The target is the bacterial bacilysin biosynthesis oxidoreductase YwfH.

Target sequence: MQAKVGLITNALDFVGPPAVEALLEDGYRVIAQDPAFADEGRREEYVGRHSGIVPLGPMNPYDLITRVWDESGRLDVLISNDTFPAIHTPVDEANIEDLYATVENVMVAPFKLMQAAIPRLKAQGFGNVILVTSSRTELPLPGGAIPDMARAGANALVKSLSIELAPFGIPVNAIAPNYLYSEAYFPRAKFIDDPAGQEFIREVVPAGRLGEPEEVGELVRYLANMKGSFHTGTVIKFAGGWPAAPKRPN

Starting nanobody, numbered sequentially rather than by an antibody scheme: QVQLVESGGALVQPGGSLRLSCAASGFTFSYYIMRWYRQAPGKEREWVAGIYPGGKGTKYEDSVKGRFTISRDDARNTVYLQMNSLKPEDTAVYYCAKLAETEEGYFETYWGQGTQVTVSS

Modelled complex:
């Protein structure tokens, strides 16, 4: 029986590691793309730790999608795991080039990847698309205009693509995390090992902790393995009950 | 402790070239935005170039586009600024900077000591 095939972009960061592990546990052949895999030693080390995986370095979206079909002849699950530093600064002090870079990497990048993939998915007659976005815009931090604009755009893309792909039986959904442990966004040193960070998390996250990688991995497994395609166009918050109203005064 | 040590500044003639280096330590270099700034005598410090982590791009101030190239070597924890076609207006102290951001909005800039570049005939 031919293994199902998953593609995960930026596989070493954010939701990438738990997504890779979740799909490997379910018997997928995983194509893990990451800029770090430009280095052969990094590719060899990664393959040594992960049976059933194909590491790919940086390439444009068309070459990446072509390579997926050359490697595997099919694509069952596409995970666009988009990540970029969350630059917080007042709008009147912002460097406009930071906005352009953010938009390119977390809003335009998934658009280009889908533009490349959709013709192949339609011709194949099956597929499943998962974007990793953010739920931060439900309760913004001061100075967050740049990341907030770009992530809101990516969430909108999910809904628009879901309508286009629904006639083809191809669901499109987002996982929109907040307060998920990753070194990129919620590093251990600041939020797990530091008492001030621990107290901050207990105060703002109803679950009283950061979400663990394995927990978001379970959501990836659900979306990847759905029976049918009726669950589509959803931006699924993964945030431990955040946001919640402040406790009322006594 | 975050440390940023710039080197490579020198006196050069107009039209010449220099390569600045910034050696970094005390943090996981590959996760962070790195930038070059400069400060000419009697002027404010101004942004020159930035490089994003993970191969996610470079950006330049308009007056240096096409002449300066920022690059990074994550294996050596070093950021570079290749400066070509130097002009007297490029005379300044050049500073390496590390930007630190988190999803919780904490934004910190760490500076090096600077290296002097002088362009004169």
């Amino acid at each position: 029986m031919q293994a199902k095939v998953g593609l995960i972009t930026n596989a070493l960061d954010f939701v990438g590691p738990p997504a890779v592990e979740a799909l490997l546990e379910d018997g997928y052949r995983v194509i893990a793309q990451d800029p770090a895999f430009a280095d052969e030693g990094r590719r060899e080390e990664y393959v040594g730790r992960h049976s059933g995986i194909v590491p790919l370095g940086p390439m444009n979206p068309y070459d990446l999608i072509t390579r997926v079909w050359d490697e595997s002849g099919r694509l069952d699950v596409l995970i666009s795991n988009d990540t970029f530093p969350a630059i917080h600064t007042p709008v009147d002090e912002a460097n406009i080039e930071d906005l352009y870079a953010t938009v390119e990497n977390v809003m335009v990048a998934p658009f280009k990847l889908m533009q490349a993939a959709i013709p192949r998915l339609k011709a194949q007659g099956f597929g499943n698309v998962i974007l990793v976005t953010s739920s931060r815009t439900e309760l913004p931090l001061p100075g967050g205009a740049i990341p907030d604009m770009a992530r809101a755009g990516a969430n909108a893309l999910v809904k628009s693509l879901s309508i286009e792909l629904a006639p083809f039986g191809i669901p499109v959904n987002a996982i929109a995390p907040n307060y998920l442990y990753s070194e990129a966004y919620f590093p251990r040193a600041k939020f797990i090992d530091d008492p001030a960070g621990q107290e901050f998390i207990r105060e703002v996250v109803p679950a009283g902790r950061l979400g663990e990688p394995e927990e978001v991995g379970e959501l990836v497994r659900y979306l990847a393995n759905m029976k049918g395609s009726f669950h589509t166009g959803t931006v699924i918050k993964f945030a431990g009950g955040w946001p919640a109203a402040p406790k009322r005064p006594n | 402790q975050v440390q940023l040590v710039e080197s490579g500044g020198a006196l050069v003639q107009p039209g010449g070239s220099l390569r600045l280096s910034c050696a970094a330590s005390g943090f996981t270099f590959s996760y962070y935005i790195m930038r070059w700034y400069r400060q000419a005598p009697g002027k404010e410090r101004e942004w020159v170039a930035g490089i994003y982590p993970g191969g996610k791009g470079t950006k330049y101030e308009d007056s240096v586009k096409g002449r300066f190239t920022i690059s990074r070597d994550d294996a050596r924890n070093t950021v570079y600024l290749q400066m070509n076609s130097l002009k007297p207006e490029d005379t300044a102290v050049y500073y390496c900077a590390k930007l630190a951001e988190t999803e919780e909005g904490y934004f910190e800039t760490y500076w090096g000591q600077g290296t002097q570049v002088t362009v004169s005939s």

All structures and binding outcomes here are computed predictions, not measurements.

Q: Is the Y52F variant an improvement over the starting nanobody?

A: No, it is a predicted step backward. In CDR2, Y52 rests against target F84 and A101 and hydrogen-bonds to target D98. Phenylalanine keeps the ring but lacks the hydroxyl, and the variant has no reliable bound pose, suggesting that this hydrogen bond matters.

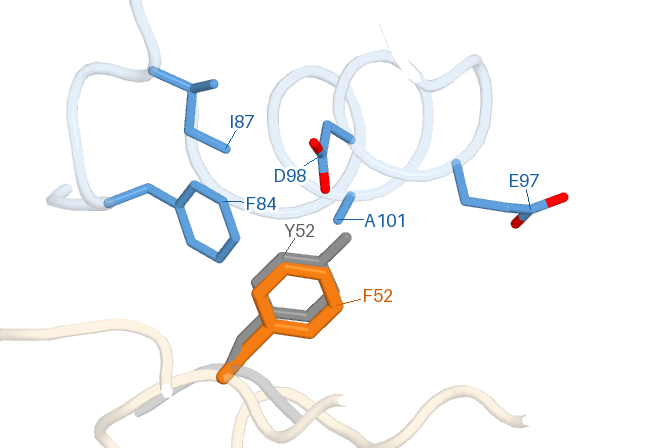
Y52F near target F84, D98 and A101, with the old side chain gray, the new one orange and target residues blue. Each close-up shows one of several predicted models, with close polar atoms joined by dashes; a bond that most other predictions lack is treated as absent in the text.

Q: Does K56P leave binding unchanged?

A: No, predicted binding goes down. K56 in CDR2 hydrogen-bonds to target N10 and lies against F84 and N105. Proline has neither lysine's reach nor its amino group, which may explain why the variant cannot be placed with confidence.

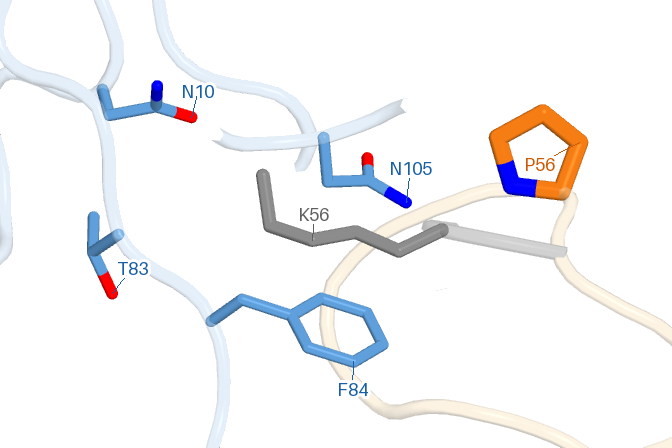
K56P laid onto the earlier pose, beside target N10, F84 and N105.

Q: Should I expect Y31E/R35K/E101I to boost binding?

A: No, expect little change. In CDR1, position 31 loses its contact with target E183, while K35 preserves the salt bridge to target D98. In CDR3, position 101 lets go of target A86. Framework W47 gains contact with target N95, so the effects may offset one another. The starting design remains the current lead.

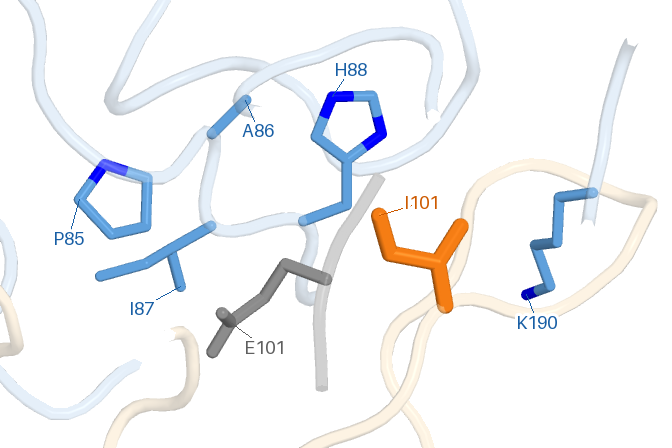
E101I near target P85, A86 and I87.

Q: Say we put E101W/E103M/E104I into the binder. Gain, loss, or no real change?

A: A predicted loss. These CDR3 glutamates touch target A86, F186 and F200, respectively, and E104 also hydrogen-bonds to target Y179. With all three hydrophobic, no convincing complex emerges. The loop may need some of that polarity, but the trial cannot single out a mutation.

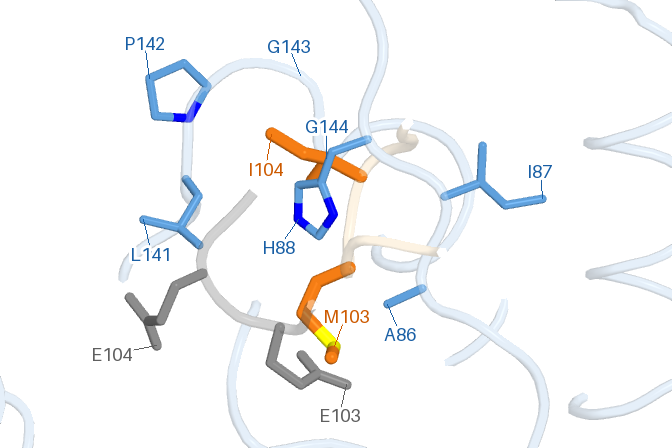
E103M/E104I laid onto the earlier pose, near target A86, H88 and L141.

Q: Any binding penalty from K56Y?

A: Yes, a penalty is predicted, and the binder's placement becomes uncertain. As with proline, a ring replaces a flexible, charged chain. The site around target N10, F84 and N105 seems better suited to the slender lysine.

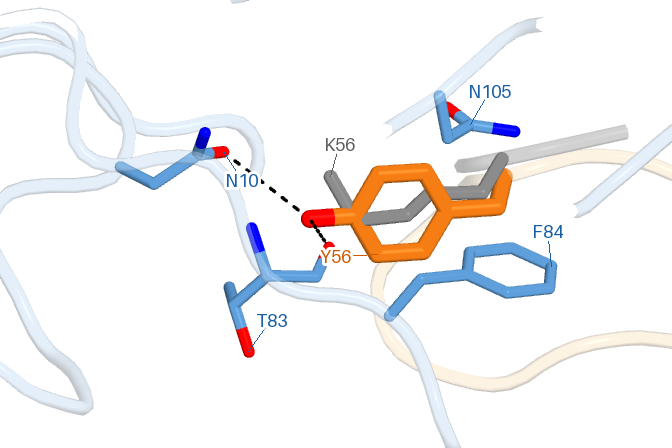
K56Y beside target N10, F84 and N105.

Q: Is the E101T variant an improvement over the current lead?

A: Yes, a predicted improvement, and it becomes the current lead. The CDR3 glutamate sits against target A86, whereas threonine only grazes it, so the contacts do not explain the gain.

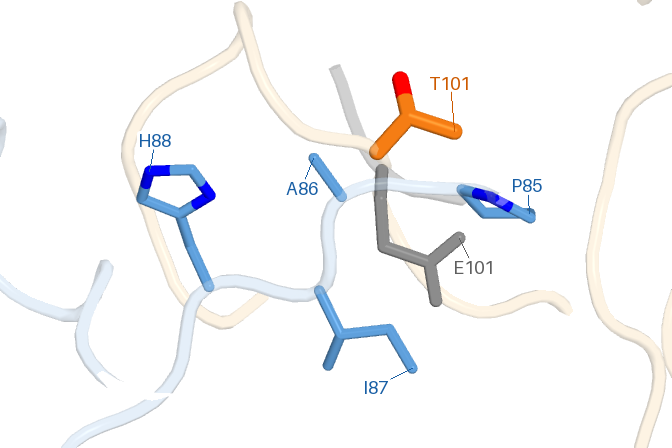
E101T near target P85, A86 and I87.

Q: Does Y52I/G54W/T102L leave binding unchanged?

A: No, modelled binding goes down. In CDR2, I52 keeps target F84 but loses A101 and the D98 hydrogen bond, while W54 reaches target P85 where glycine only brushed P35. In CDR3, L102 retains a backbone hydrogen bond to target A86 and trades threonine's side-chain bond for packing against target A86, H88, L141, G144 and P147. Binder Y31 and A100 also gain hydrogen bonds. Losing Y52 may outweigh all this, though its effect is not isolated.

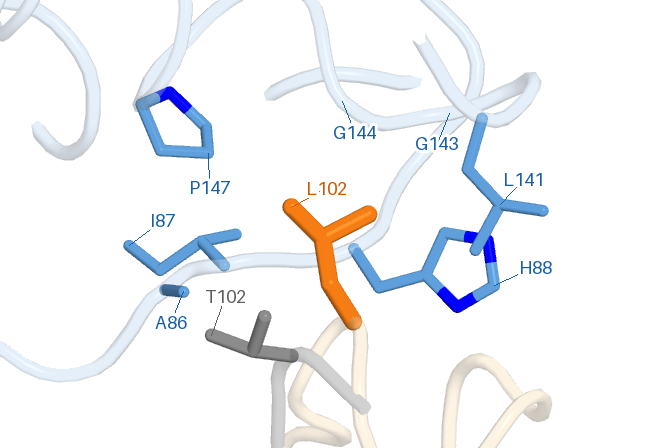
T102L among target A86, H88, L141 and P147.

Q: Should I expect K59Y/E104W/F107V to boost binding?

A: Yes, a large boost is predicted. In CDR2, Y59 stays against target E97 without lysine's salt bridge. In CDR3, E104 only skims target K190 and F191 in the current lead, whereas W104 settles against F191, a plausible aromatic pairing. Position 107 exchanges contact with target T89 for a backbone hydrogen bond to H88. Elsewhere, binder W47 meets target N95, and Y52 gains a bond to the target D98 backbone. No single mutation can take the credit, and all three join E101T in the current lead.

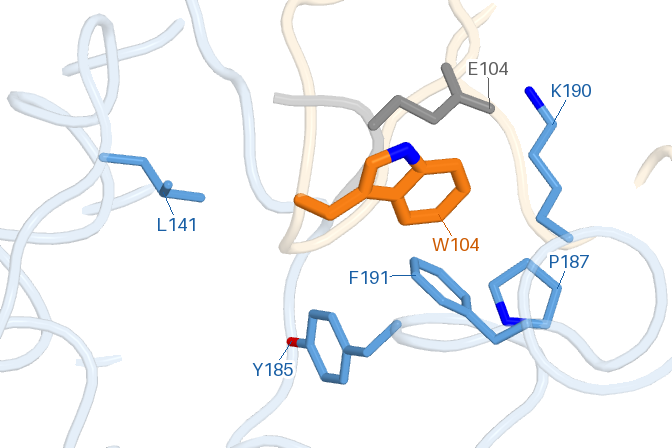
E104W near target P187, K190 and F191.

Q: Say we introduce R35H. Gain, loss, or no real change in binding?

A: A large predicted loss. R35 forms a salt bridge with target D98, but H35 finds no lasting partner, and binder W47 loses target N95. Histidine is shorter and mostly neutral. Since lysine keeps the bridge in an earlier trial, a long, positive side chain appears to be what counts.

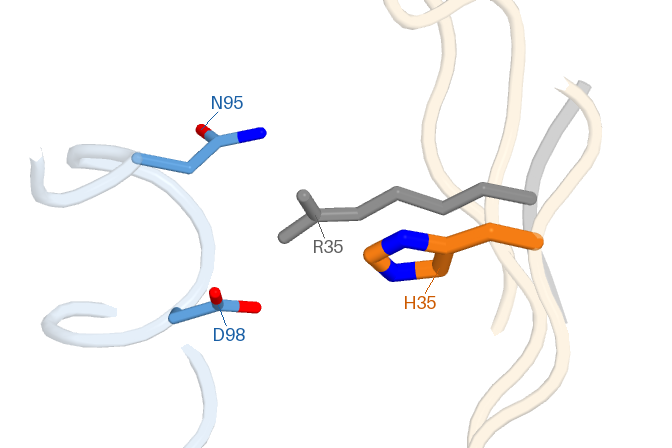
R35H beside target N95 and D98.

Q: Any binding penalty from I33W?

A: Yes, a heavy one is predicted. Both side chains at this CDR1 position touch target P85 and I87. With tryptophan, however, binder T101 loses target I87, and binder E103 loses its packing and backbone bond with target Y185. The added bulk may push CDR3 out of place.

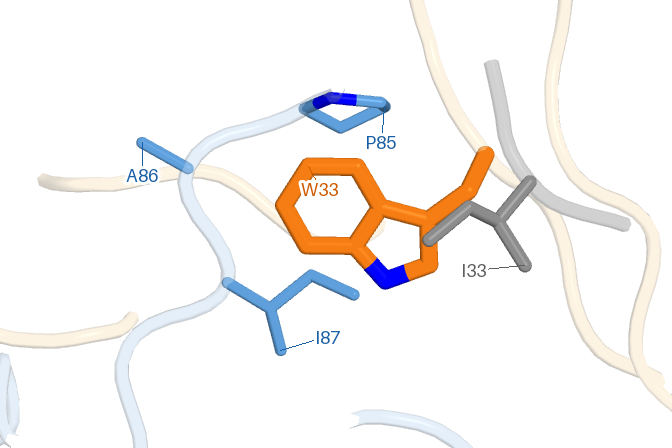
I33W against target P85, A86 and I87.

Q: Is K56G/T102V/W104E an improvement over the current lead?

A: No, it is predicted to be a big step backward. G56 hardly reaches target F84 and N105, where lysine makes steady contact. Position 102 shifts from target P187 to H88, and E104 gives up target F191 for a glancing touch on K190. Reduced packing against both phenylalanines is a plausible cause, although the mutations' effects cannot be separated.

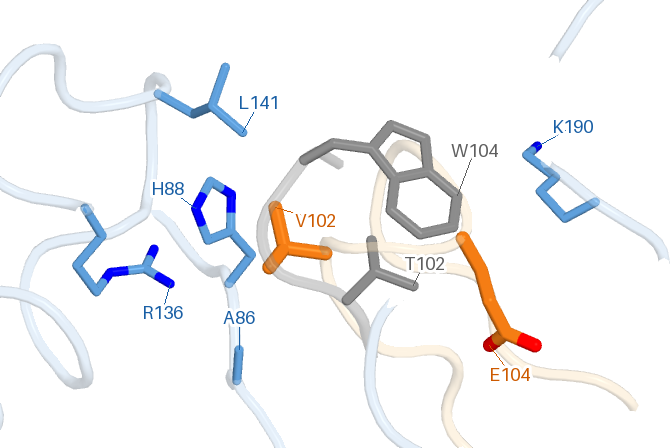
W104E/T102V near target H88, L141 and K190, with the old binder laid onto the new pose.

Q: Does Y52T leave binding unchanged?

A: No, computed binding falls sharply, leaving no dependable pose. In the current lead, Y52 contacts target F84 and A101 and hydrogen-bonds to the D98 side chain and the E97 and D98 backbone. Threonine also has a hydroxyl, but probably cannot reach those partners or fill the ring's space.

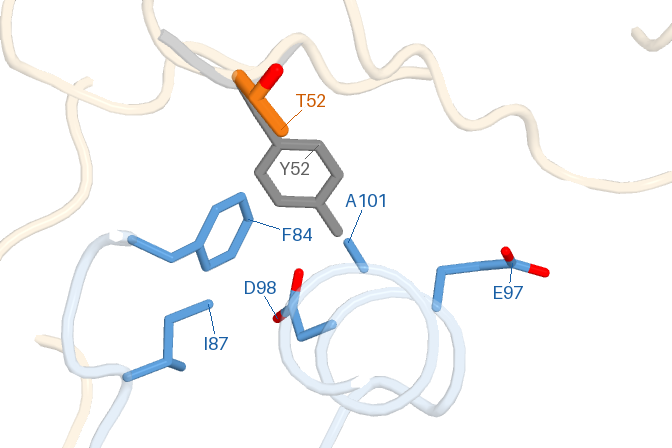
Y52T laid onto the earlier pose, near target F84, E97, D98 and A101.

Q: Should I expect Y106R to boost binding?

A: No, expect a decline. Y106 in CDR3 spreads across target H88, T89, P90, P142 and G143. Arginine keeps only P90 and adds a salt bridge to target E93, which apparently cannot make up for the ring's broad packing.

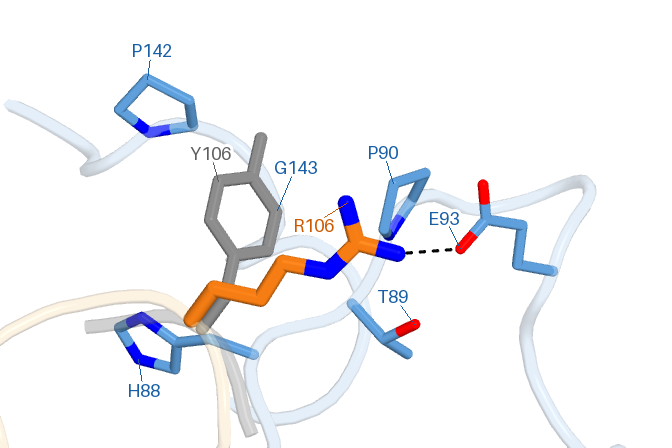
Y106R near target H88, P90, E93 and P142.

Q: Say we make Y106S instead. Gain, loss, or no real change?

A: A predicted loss. Serine makes no steady contact with the target patch that tyrosine covers. Together with the arginine result, this suggests that the patch favors a broad, flat side chain.

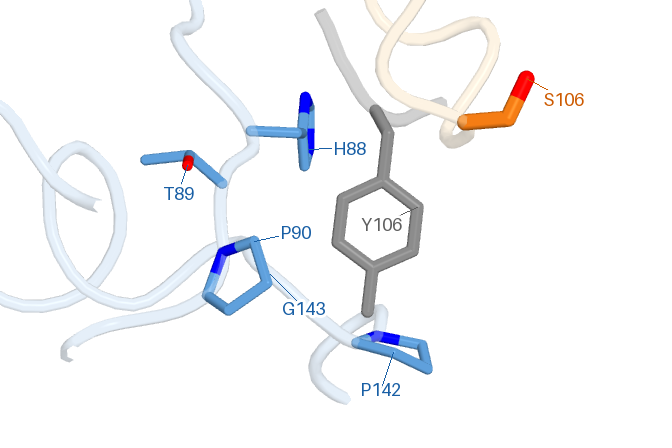
Y106S near target H88, P90 and P142.

Q: Any binding penalty from G54I?

A: None is predicted, and no bonus either. Isoleucine in CDR2 leans on target P35, which glycine scarcely reaches, but the added contact seems to contribute little. The mutation is not carried forward.

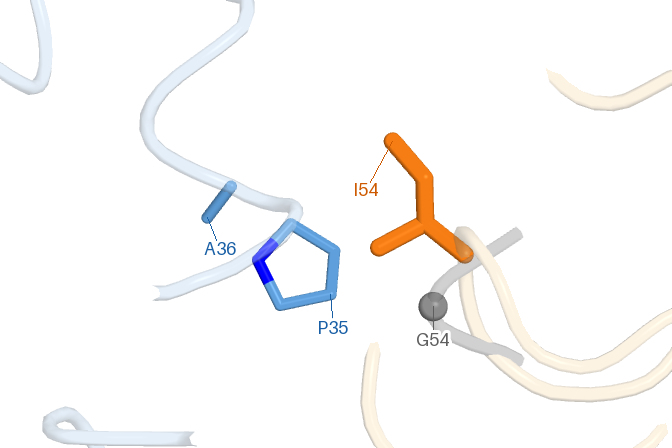
G54I beside target P35 and A36.

Q: Is Y52R/T102L/E108Y an improvement over the current lead?

A: No, it is a major predicted setback, with no trustworthy bound pose. The mutations remove Y52's ring and hydroxyl, alter the residue touching target P187, and take away the CDR3 charge that pairs E108 with target K190. Other trials make Y52 a likely contributor, but any of the three could matter.

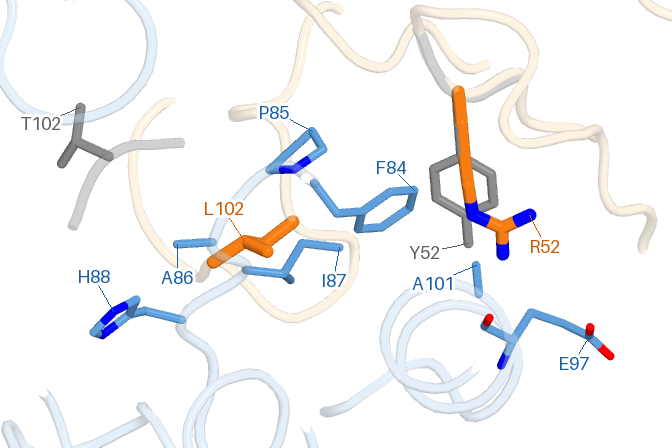
Y52R/T102L laid onto the earlier pose, near target F84, A86, H88 and E97.

Q: Does E103R leave binding unchanged?

A: No, predicted binding drops steeply, and the complex cannot be modelled reliably. In the current lead, E103 forms a salt bridge with target R136, lies against Y185 and F186, and hydrogen-bonds through its backbone to H88 and Y185. Reversing its charge probably turns attraction to R136 into repulsion.

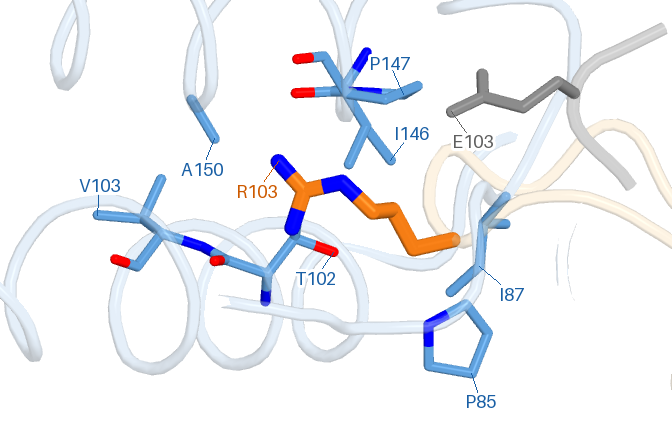
E103R laid onto the earlier pose, near target P85, I87, I146 and P147.

The best design in the series carries K59Y/E101T/E104W/F107V. It has a confidently modelled interface and is predicted to bind far better than the start.

Final sequence: QVQLVESGGALVQPGGSLRLSCAASGFTFSYYIMRWYRQAPGKEREWVAGIYPGGKGTYYEDSVKGRFTISRDDARNTVYLQMNSLKPEDTAVYYCAKLATTEWGYVETYWGQGTQVTVSS

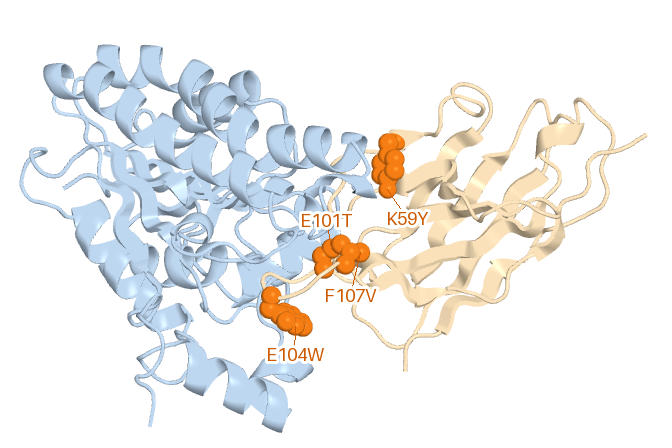
The final complex, with the target pale blue, the binder pale orange and side chains that differ from the start as orange spheres.

Against YwfH, the predictions favor complementary charges: a long, positive side chain at binder position 35 for target D98, and glutamate at 103 for target R136. They also favor tyrosine at 52 for both its ring and its hydroxyl, lysine at 56 beside target F84 and N105, and tyrosine at 106 across the target patch around P90 and P142. Along target P85 to I87, the compact binder residues I33 and T101 fare best. Y59, W104 and V107 are supported as a set, with W104 against target F191.

The predictions argue against extra bulk at 33, losing the charge at 35, rings at 56, a positive charge at 103, and replacing Y52 or Y106, even when the replacement brings a new contact.